Substitutions in a 64-residue minibinder against Dscam2

The target was the Down syndrome cell adhesion molecule-like protein Dscam2 from Chelicerata.

Target sequence: MFFCDYSIFLNLIILWKFYSIDSAVAPKIKPFYFSKSIHEGQREQVICSAITGDLPLTFMWKKDGVAFENFHDITLVSNELFSVLVIVSIKAENVGNYTCILKNAFGTDTYTASLVMKGNQK

Starting binder sequence: EKLKEEEIDALRDAINRLIDQLNSGEVDEDDEDHIRYLIYQIEQMIRDNYGGYPDFRYALRAAA

Here is the predicted structure of the unmutated complex.
């Protein structure tokens, strides 16, 4: 009949792109994890980022359910695409659950990683 | 607007850790693409801080 396979393929690619734009995608956080064996004084960091989600993205962090932007020993570096959380020197007070909250105009996603510290001195 | 020294250090460390992940051989193909995307975006944030001057180029190499 016609070059249906090629034309259908191009239309599917074009529709896929338009559908993604038109569907307005809520954010989805890429899972992140703290190191398994953390010792006091160790430098540690994680990055919160999105697998999917329309820009602009807004990042927030909570520790044990409490929102923070500045902890005296935690550095946050963020833009519209990612947020880096750094603990320069881990102390016992840093142990706990860290939640990244990622939001855009179409929804919110949350992801929680646990920072645990070994109970012995290695 | 301008990043503090400690923020630049955090971005450098993030790039280096991501490069180490790529070099580990333990990351699947989808995660590799995401890691390369993050490296590129972090590099751009650093470059923008210096008005586009490549003062961070030593740490941008994959072999770092």
């Amino acid at each position: 009949m016609f070059f249906c396979d090629y034309s259908i393929f191009l239309n599917l690619i074009i529709l896929w792109k338009f559908y993604s734009i038109d569907s307005a995608v809520a954010p989805k956080i890429k899972p992140f994890y703290f190191s398994k064996s953390i010792h006091e004084g160790q430098r540690e960091q994680v990055i919160c980022s999105a697998i999917t989600g329309d820009l602009p993205l807004t990042f927030m962090w909570k520790k044990d359910g409490v929102a923070f932007e500045n902890f005296h020993d935690i550095t946050l570096v963020s833009n519209e695409l990612f947020s880096v959380l750094v603990i320069v020197s881990i102390k016992a007070e840093n142990v706990g659950n860290y939640t990244c909250i990622l939001k855009n105009a179409f929804g919110t996603d949350t992801y929680t990683a646990s920072l645990v510290m070994k109970g012995n001195q290695k | 607007e301008k990043l503090k020294e400690e923020e630049i250090d955090a971005l450098r460390d993030a790039i280096n850790r991501l490069i180490d992940q790529l070099n580990s051989g333990e990351v699947d193909e989808d995660d590799e693409d995401h890691i390369r995307y993050l490296i590129y975006q972090i590099e751009q944030m650093i470059r923008d801080n210096y008005g586009g001057y490549p003062d961070f180029r030593y740490a941008l190499r994959a072999a770092a």

All structures, and every gain, loss or lack of change described here, were computed rather than measured.

Step 1. With E6H and D13R, the binder ranked far worse than the starting design, which remained the reference. Binder Asp13 had formed a salt bridge with target Arg43, whereas Arg13 brought a like charge close to it, making repulsion a likely cause. Position 6 only grazed target Thr75 either way, and binder Ala10 and Ala14 lost contacts.

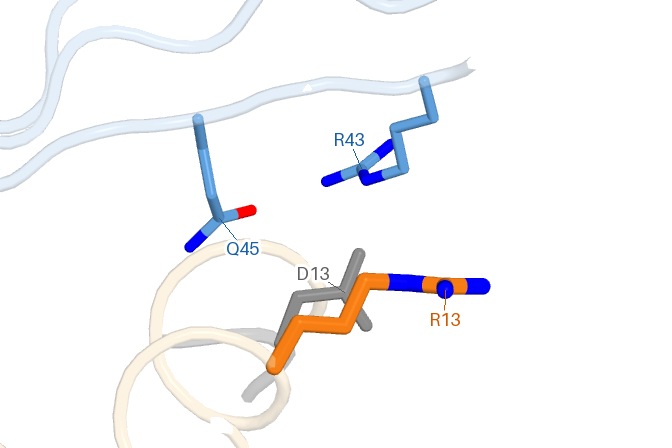
D13R beside target Arg43 and Gln45, with the old side chain gray, the new one orange and target residues blue. These views use one predicted model apiece and draw its polar contacts as dashes; the text goes by what most predictions agree on, which may be fewer bonds.

Step 2. E7K, D13I, A14W and L18Y were predicted to diminish binding sharply. The variant could not be placed reliably, leaving its contacts unknown. Binder Ala14 had sat against target Ile47 and Val84, where tryptophan may be too large, and Ile13 could not preserve the salt bridge to target Arg43.

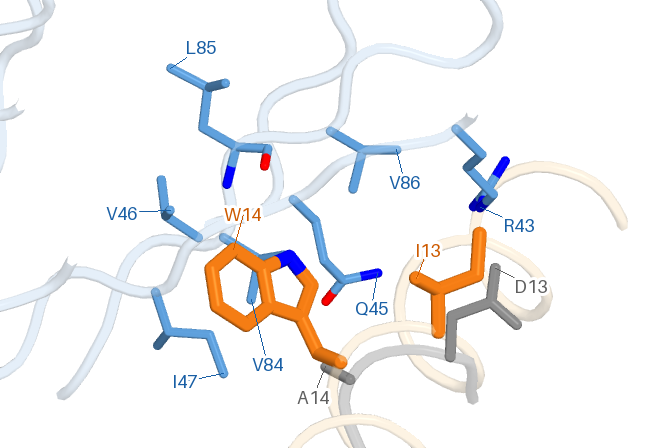
A14W and D13I overlaid on the reference pose, near target Arg43, Gln45, Ile47 and Val84.

Step 3. E6F, H34Y and M45F together ranked better and gave the new reference. In helix 1, Phe6 lay against target Thr75, Val86 and Val88, a largely nonpolar patch that glutamate had hardly reached. In helix 2, Tyr34 kept histidine's contact with target Lys30 and hydrogen bond to Ser49, while adding packing against Ala50 and Ile51 and a hydrogen bond to the Ala50 backbone. Binder Phe45 retained methionine's target partners, Val77, Asn79 and Phe82. Broader aromatic coverage plausibly helped, although no substitution was isolated.

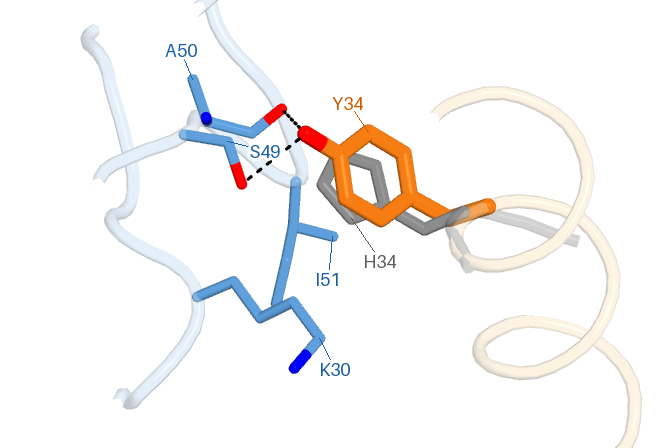
H34Y with target Lys30, Ser49, Ala50 and Ile51, the earlier binder overlaid on the new pose.

Step 4. Predicted affinity was much lower with A10Y and L18W, and no dependable complex emerged. Binder Ala10 had rested against target Gln45 and Val86, while Leu18 only brushed target Lys30. Large rings on this face of helix 1 may have held it away from the target's strands.

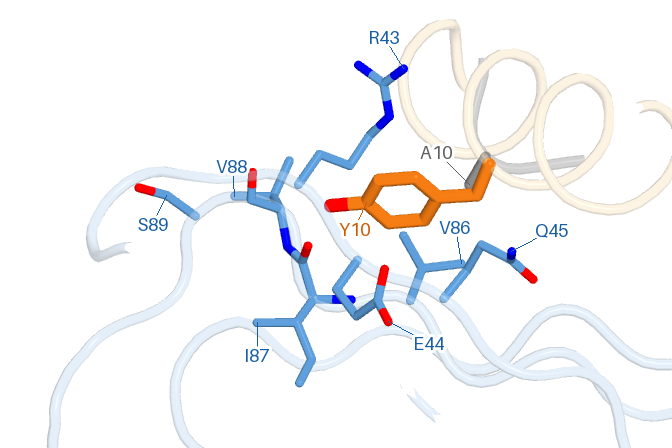
A10Y superimposed on the reference pose, near target Arg43, Gln45, Val86 and Val88.

Step 5. The combination of F6L, A10R, D13N and I42G ranked far worse. Its binding mode was uncertain, but it removed the ring at binder position 6, crowded position 10 and neutralized the partner of target Arg43. Glycine also deleted the side chain that had met target Ile47 and Phe82, and may have destabilized helix 2.

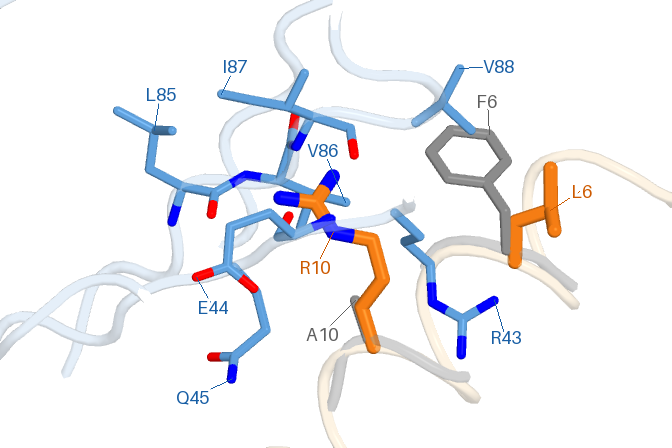
A10R and F6L on the reference pose, with target Arg43, Gln45, Val86 and Val88.

Step 6. E7N, R17V, L38T and I42M were expected to hurt severely. No trustworthy placement was found. Binder Arg17 had formed a salt bridge with target Glu44 and hydrogen bonds to Ser35 and the Tyr33 and Gln45 backbones, which a valine side chain cannot supply. Binder Thr38 probably covered target Ile47 and Phe82 less well than the larger, nonpolar leucine.

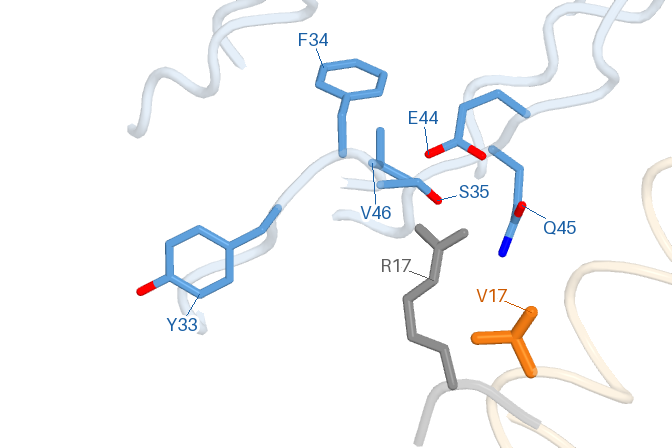
R17V with target Tyr33, Ser35, Glu44 and Gln45.

Step 7. L3F and D13N gave a much lower predicted affinity. Binder Asn13 lost the salt bridge and scarcely reached target Arg43 or Gln45, while position 3 gave up only a marginal contact with target Val77. Because asparagine resembles aspartate in size, this suggested that the negative charge mattered, though L3F may have contributed.

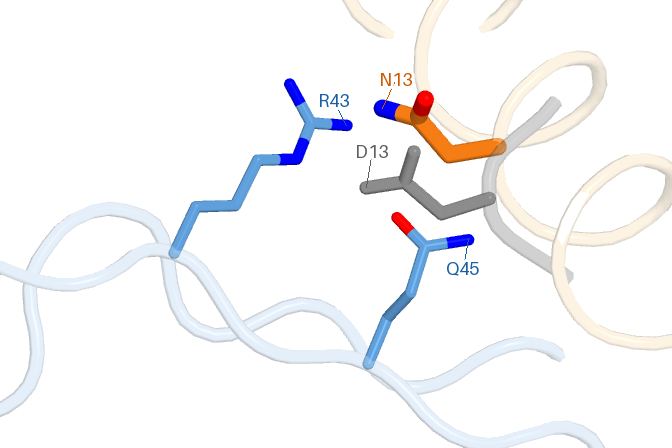
D13N with target Arg43 and Gln45.

Step 8. F6Y, Y37W and Y58L left the ranking about the same and were not retained. Binder Tyr6 still covered target Val86 and Val88 and hydrogen-bonded to Thr75, suggesting that either ring suited this patch. Binder Trp37 settled against target Leu81, Arg17 lost its hydrogen bond to the target's Tyr33 backbone, and position 58 in helix 3 stayed outside the interface.

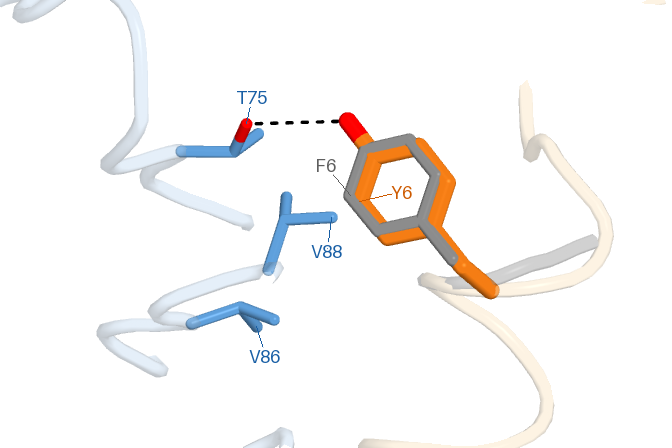
F6Y with target Thr75, Val86 and Val88.

Step 9. A variant carrying F6H, E7D, Y34F and F45A ranked far worse. Its position on the target was unresolved. Binder Phe34 lacked the hydroxyl that presumably bonded to target Ser49 and Ala50, and Ala45 offered little surface to target Val77 and Phe82. Either loss, or the changes in helix 1, could have been responsible.

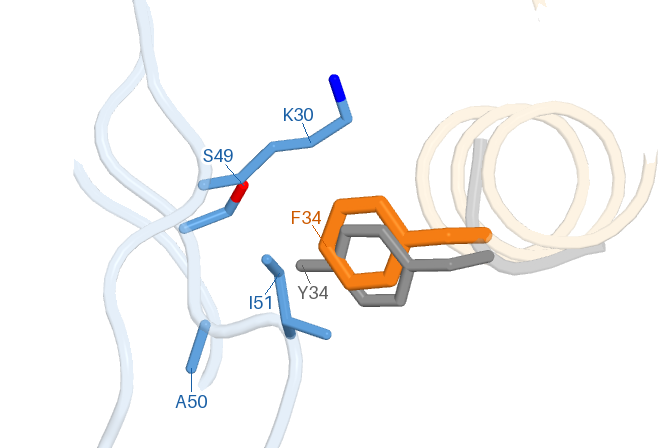
Y34F with target Lys30, Ser49, Ala50 and Ile51.

Step 10. F6V, D9N, A10E and L11I, all in helix 1, were predicted to diminish binding greatly. Without a reliable complex, only the old contacts offered clues. Binder Val6 would cover less of the nonpolar patch, Asn9 could not keep aspartate's salt bridge to target Arg43, and Glu10 might bury a charge against target Val86.

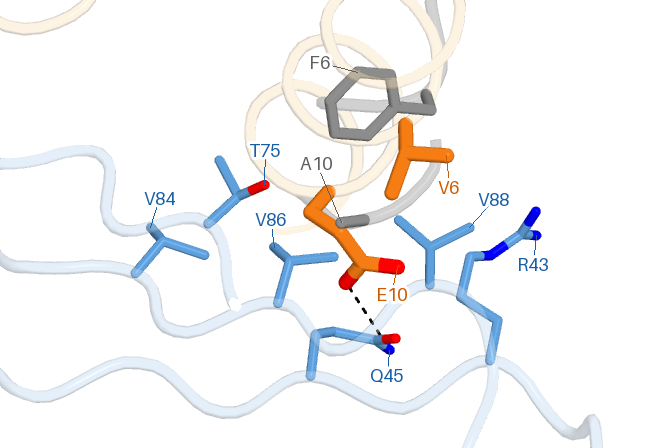
A10E and F6V with target Gln45, Thr75, Val86 and Val88.

Step 11. Predicted affinity was higher with A14V and I42V, and both entered the reference. Binder Ala14 had only skimmed target Gln45 in the previous reference, whereas Val14 fitted against Gln45 and Ile47. The shorter binder Val42 kept target Phe82 but released Ile47. Contact with Ile47 thus shifted toward helix 1, possibly giving a closer fit, although binder Arg17 lost its hydrogen bond to target Ser35.

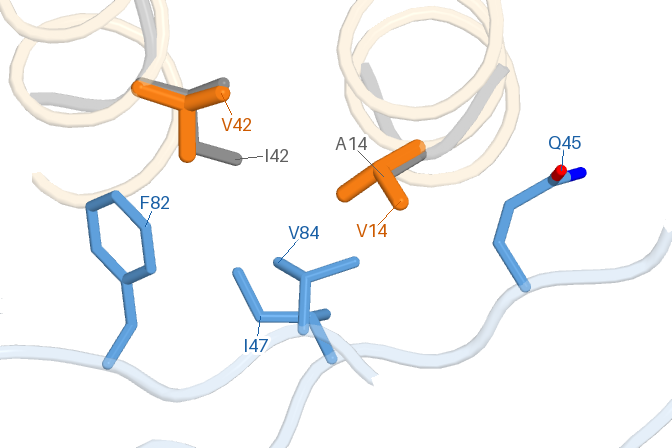
I42V and A14V with target Gln45, Ile47, Phe82 and Val84.

Step 12. E7M, Y34H, R47E and Y58L were expected to hurt considerably. Binder His34 preserved the hydrogen bonds but no longer packed against target Ala50. Met7 kept glutamate's partners, and binder positions 47 and 58 made no lasting contact. Binder Phe6 and Leu11 lost target Thr75 and Val77, respectively, while other contacts appeared. These modest shifts did not readily explain so large a drop.

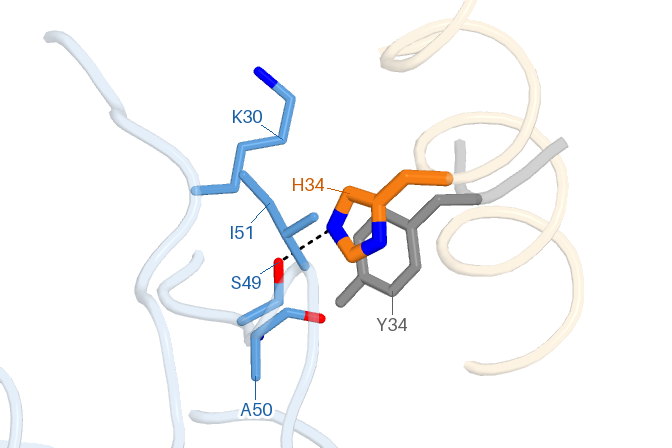
Y34H with target Lys30, Ser49, Ala50 and Ile51.

Step 13. K2R, N16R, Q21E and Y50A were predicted to boost binding and were carried forward. In helix 1, Glu21 turned glutamine's hydrogen bond with target Lys30 into a salt bridge, adding charge complementarity with little change in shape. This was the most direct explanation, but the other substitutions, none steadily touching the target, could have acted through the fold or overall charge.

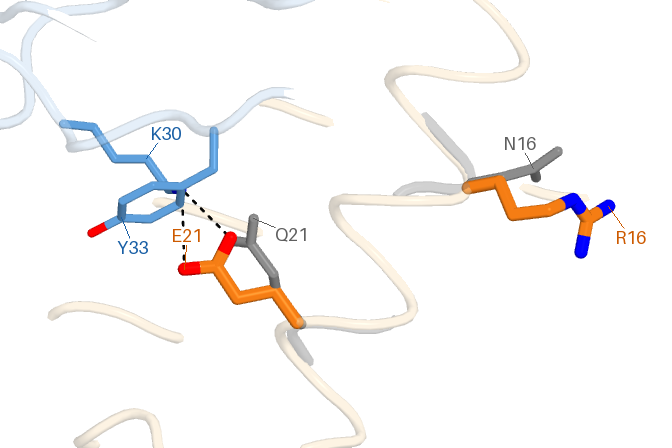
Q21E and N16R with target Lys30 and Tyr33.

Step 14. With F6L, E7S, I35Q and L38K, the design ranked far worse, and its bound arrangement was uncertain. Binder Leu38 had lain across target Ile47, Ser49 and Phe82, a mostly hydrophobic site where lysine's charge would probably be costly. Binder Gln35 also replaced a nonpolar neighbor of target Lys30, and position 6 lost its ring.

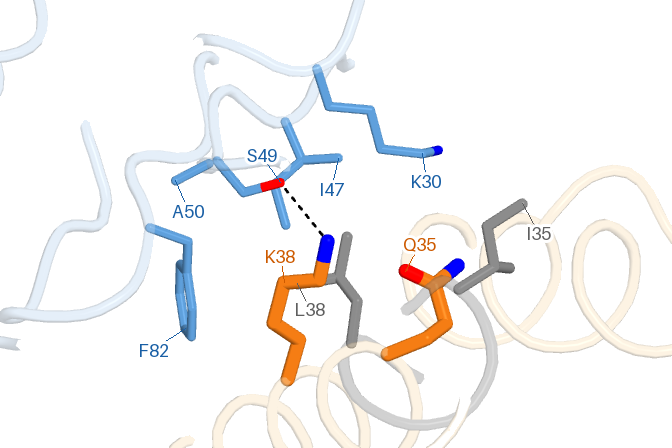
L38K and I35Q with target Lys30, Ile47, Ser49 and Phe82.

Step 15. E7M, Q44K and Y53F lowered predicted affinity markedly. Binder Glu7 had contacted target Val77, but Met7 occupied target Thr75 and Val86, which binder Phe6 vacated in favor of target Arg43. Methionine may therefore have displaced a useful ring, echoing its loss of Thr75 in step 12. Binder positions 44 and 53 had no persistent target partners.

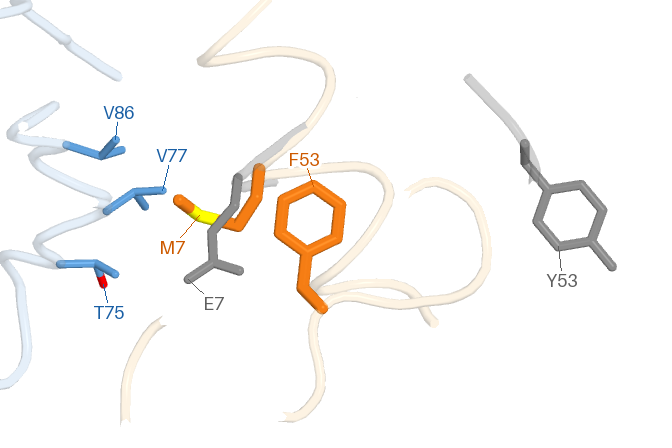
E7M and Y53F with target Thr75, Val77 and Val86.

Step 16. E1M, I19L and Y37W were predicted to be roughly neutral, so the reference stood. Binder positions 1 and 19 remained off the interface. Trp37 again engaged target Leu81 more fully than tyrosine had, and, as in step 8, this extra contact brought no evident benefit.

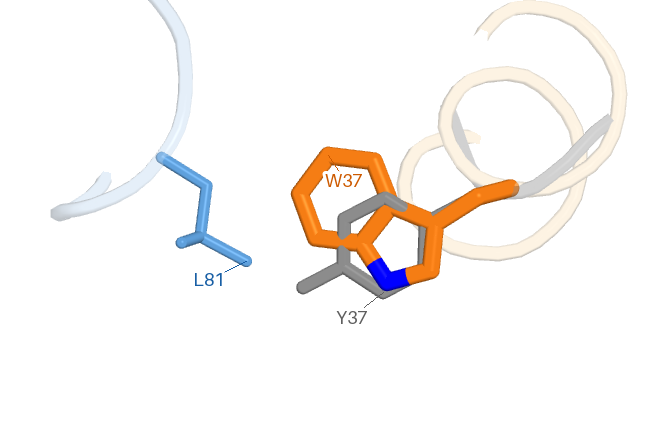
Y37W with target Leu81.

Step 17. D9M, L18F, E21A and Y37V ranked worse. Binder Ala21 lost the salt bridge to target Lys30, and new packing between binder Phe18 and target Ile47 apparently did not compensate. Binder positions 9 and 37 had been marginal already. The result supported a role for Glu21 without isolating it.

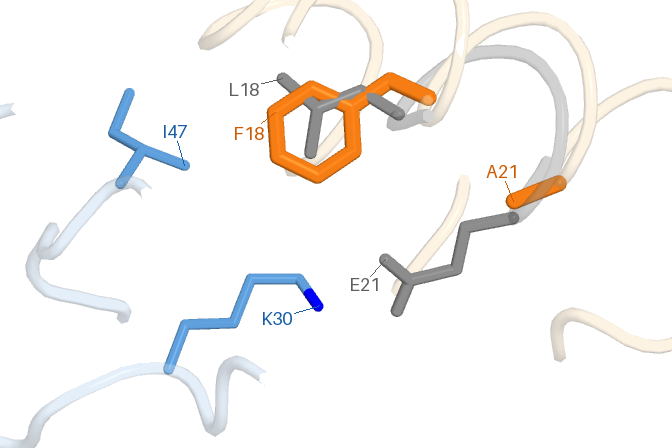
L18F and E21A with target Lys30 and Ile47.

Step 18. F6L, R17W, Y34T and Q41Y were expected to hurt. Binder Trp17 leaned on target Tyr33 but forfeited arginine's bonds to Glu44 and the Gln45 backbone. Binder Thr34 reached only target Ile51, and Leu6 left target Thr75 and Val86. Binder Tyr41 simply retained target Leu81. Lost polar bonds and reduced coverage probably both contributed.

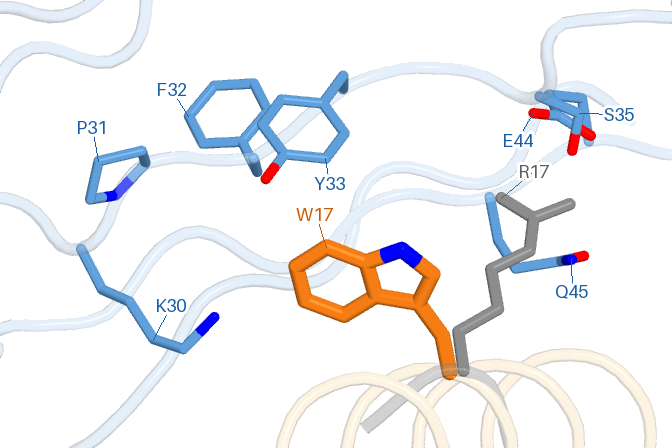
R17W with target Tyr33, Ser35, Glu44 and Gln45.

The best design was the reference from step 13, which ranked far better than the start and carried K2R, E6F, A14V, N16R, Q21E, H34Y, I42V, M45F and Y50A.

Final binder sequence: ERLKEFEIDALRDVIRRLIDELNSGEVDEDDEDYIRYLIYQVEQFIRDNAGGYPDFRYALRAAA

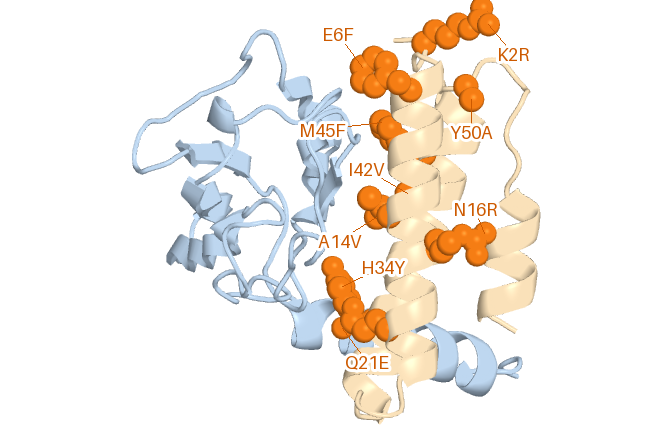
The final complex, with the target pale blue, the binder pale orange and side chains differing from the start shown as orange spheres.

The predictions favored two helices covering the target's nonpolar strand surface, flanked by complementary charges. On helix 1, they favored phenylalanine or tyrosine at position 6 over target Thr75, Val86 and Val88, with compact Ala10 and Val14 against target Gln45 and its nonpolar neighbors. Binder Asp13, Arg17 and Glu21 paired with target Arg43, Glu44 and Lys30, respectively. On helix 2, they favored Tyr34 for combined packing and hydrogen bonding around target Ser49 and Ala50, and hydrophobic Leu38, Val42 and Phe45 around target Phe82.

The predictions disfavored bulky residues at binder positions 10 and 14, neutral or positive residues at 13, methionine at 7, polar residues at 38, and removal of the charges at 17 and 21 or the rings at 6, 34 and 45. Because substitutions were always made in groups, each of these preferences is an inference.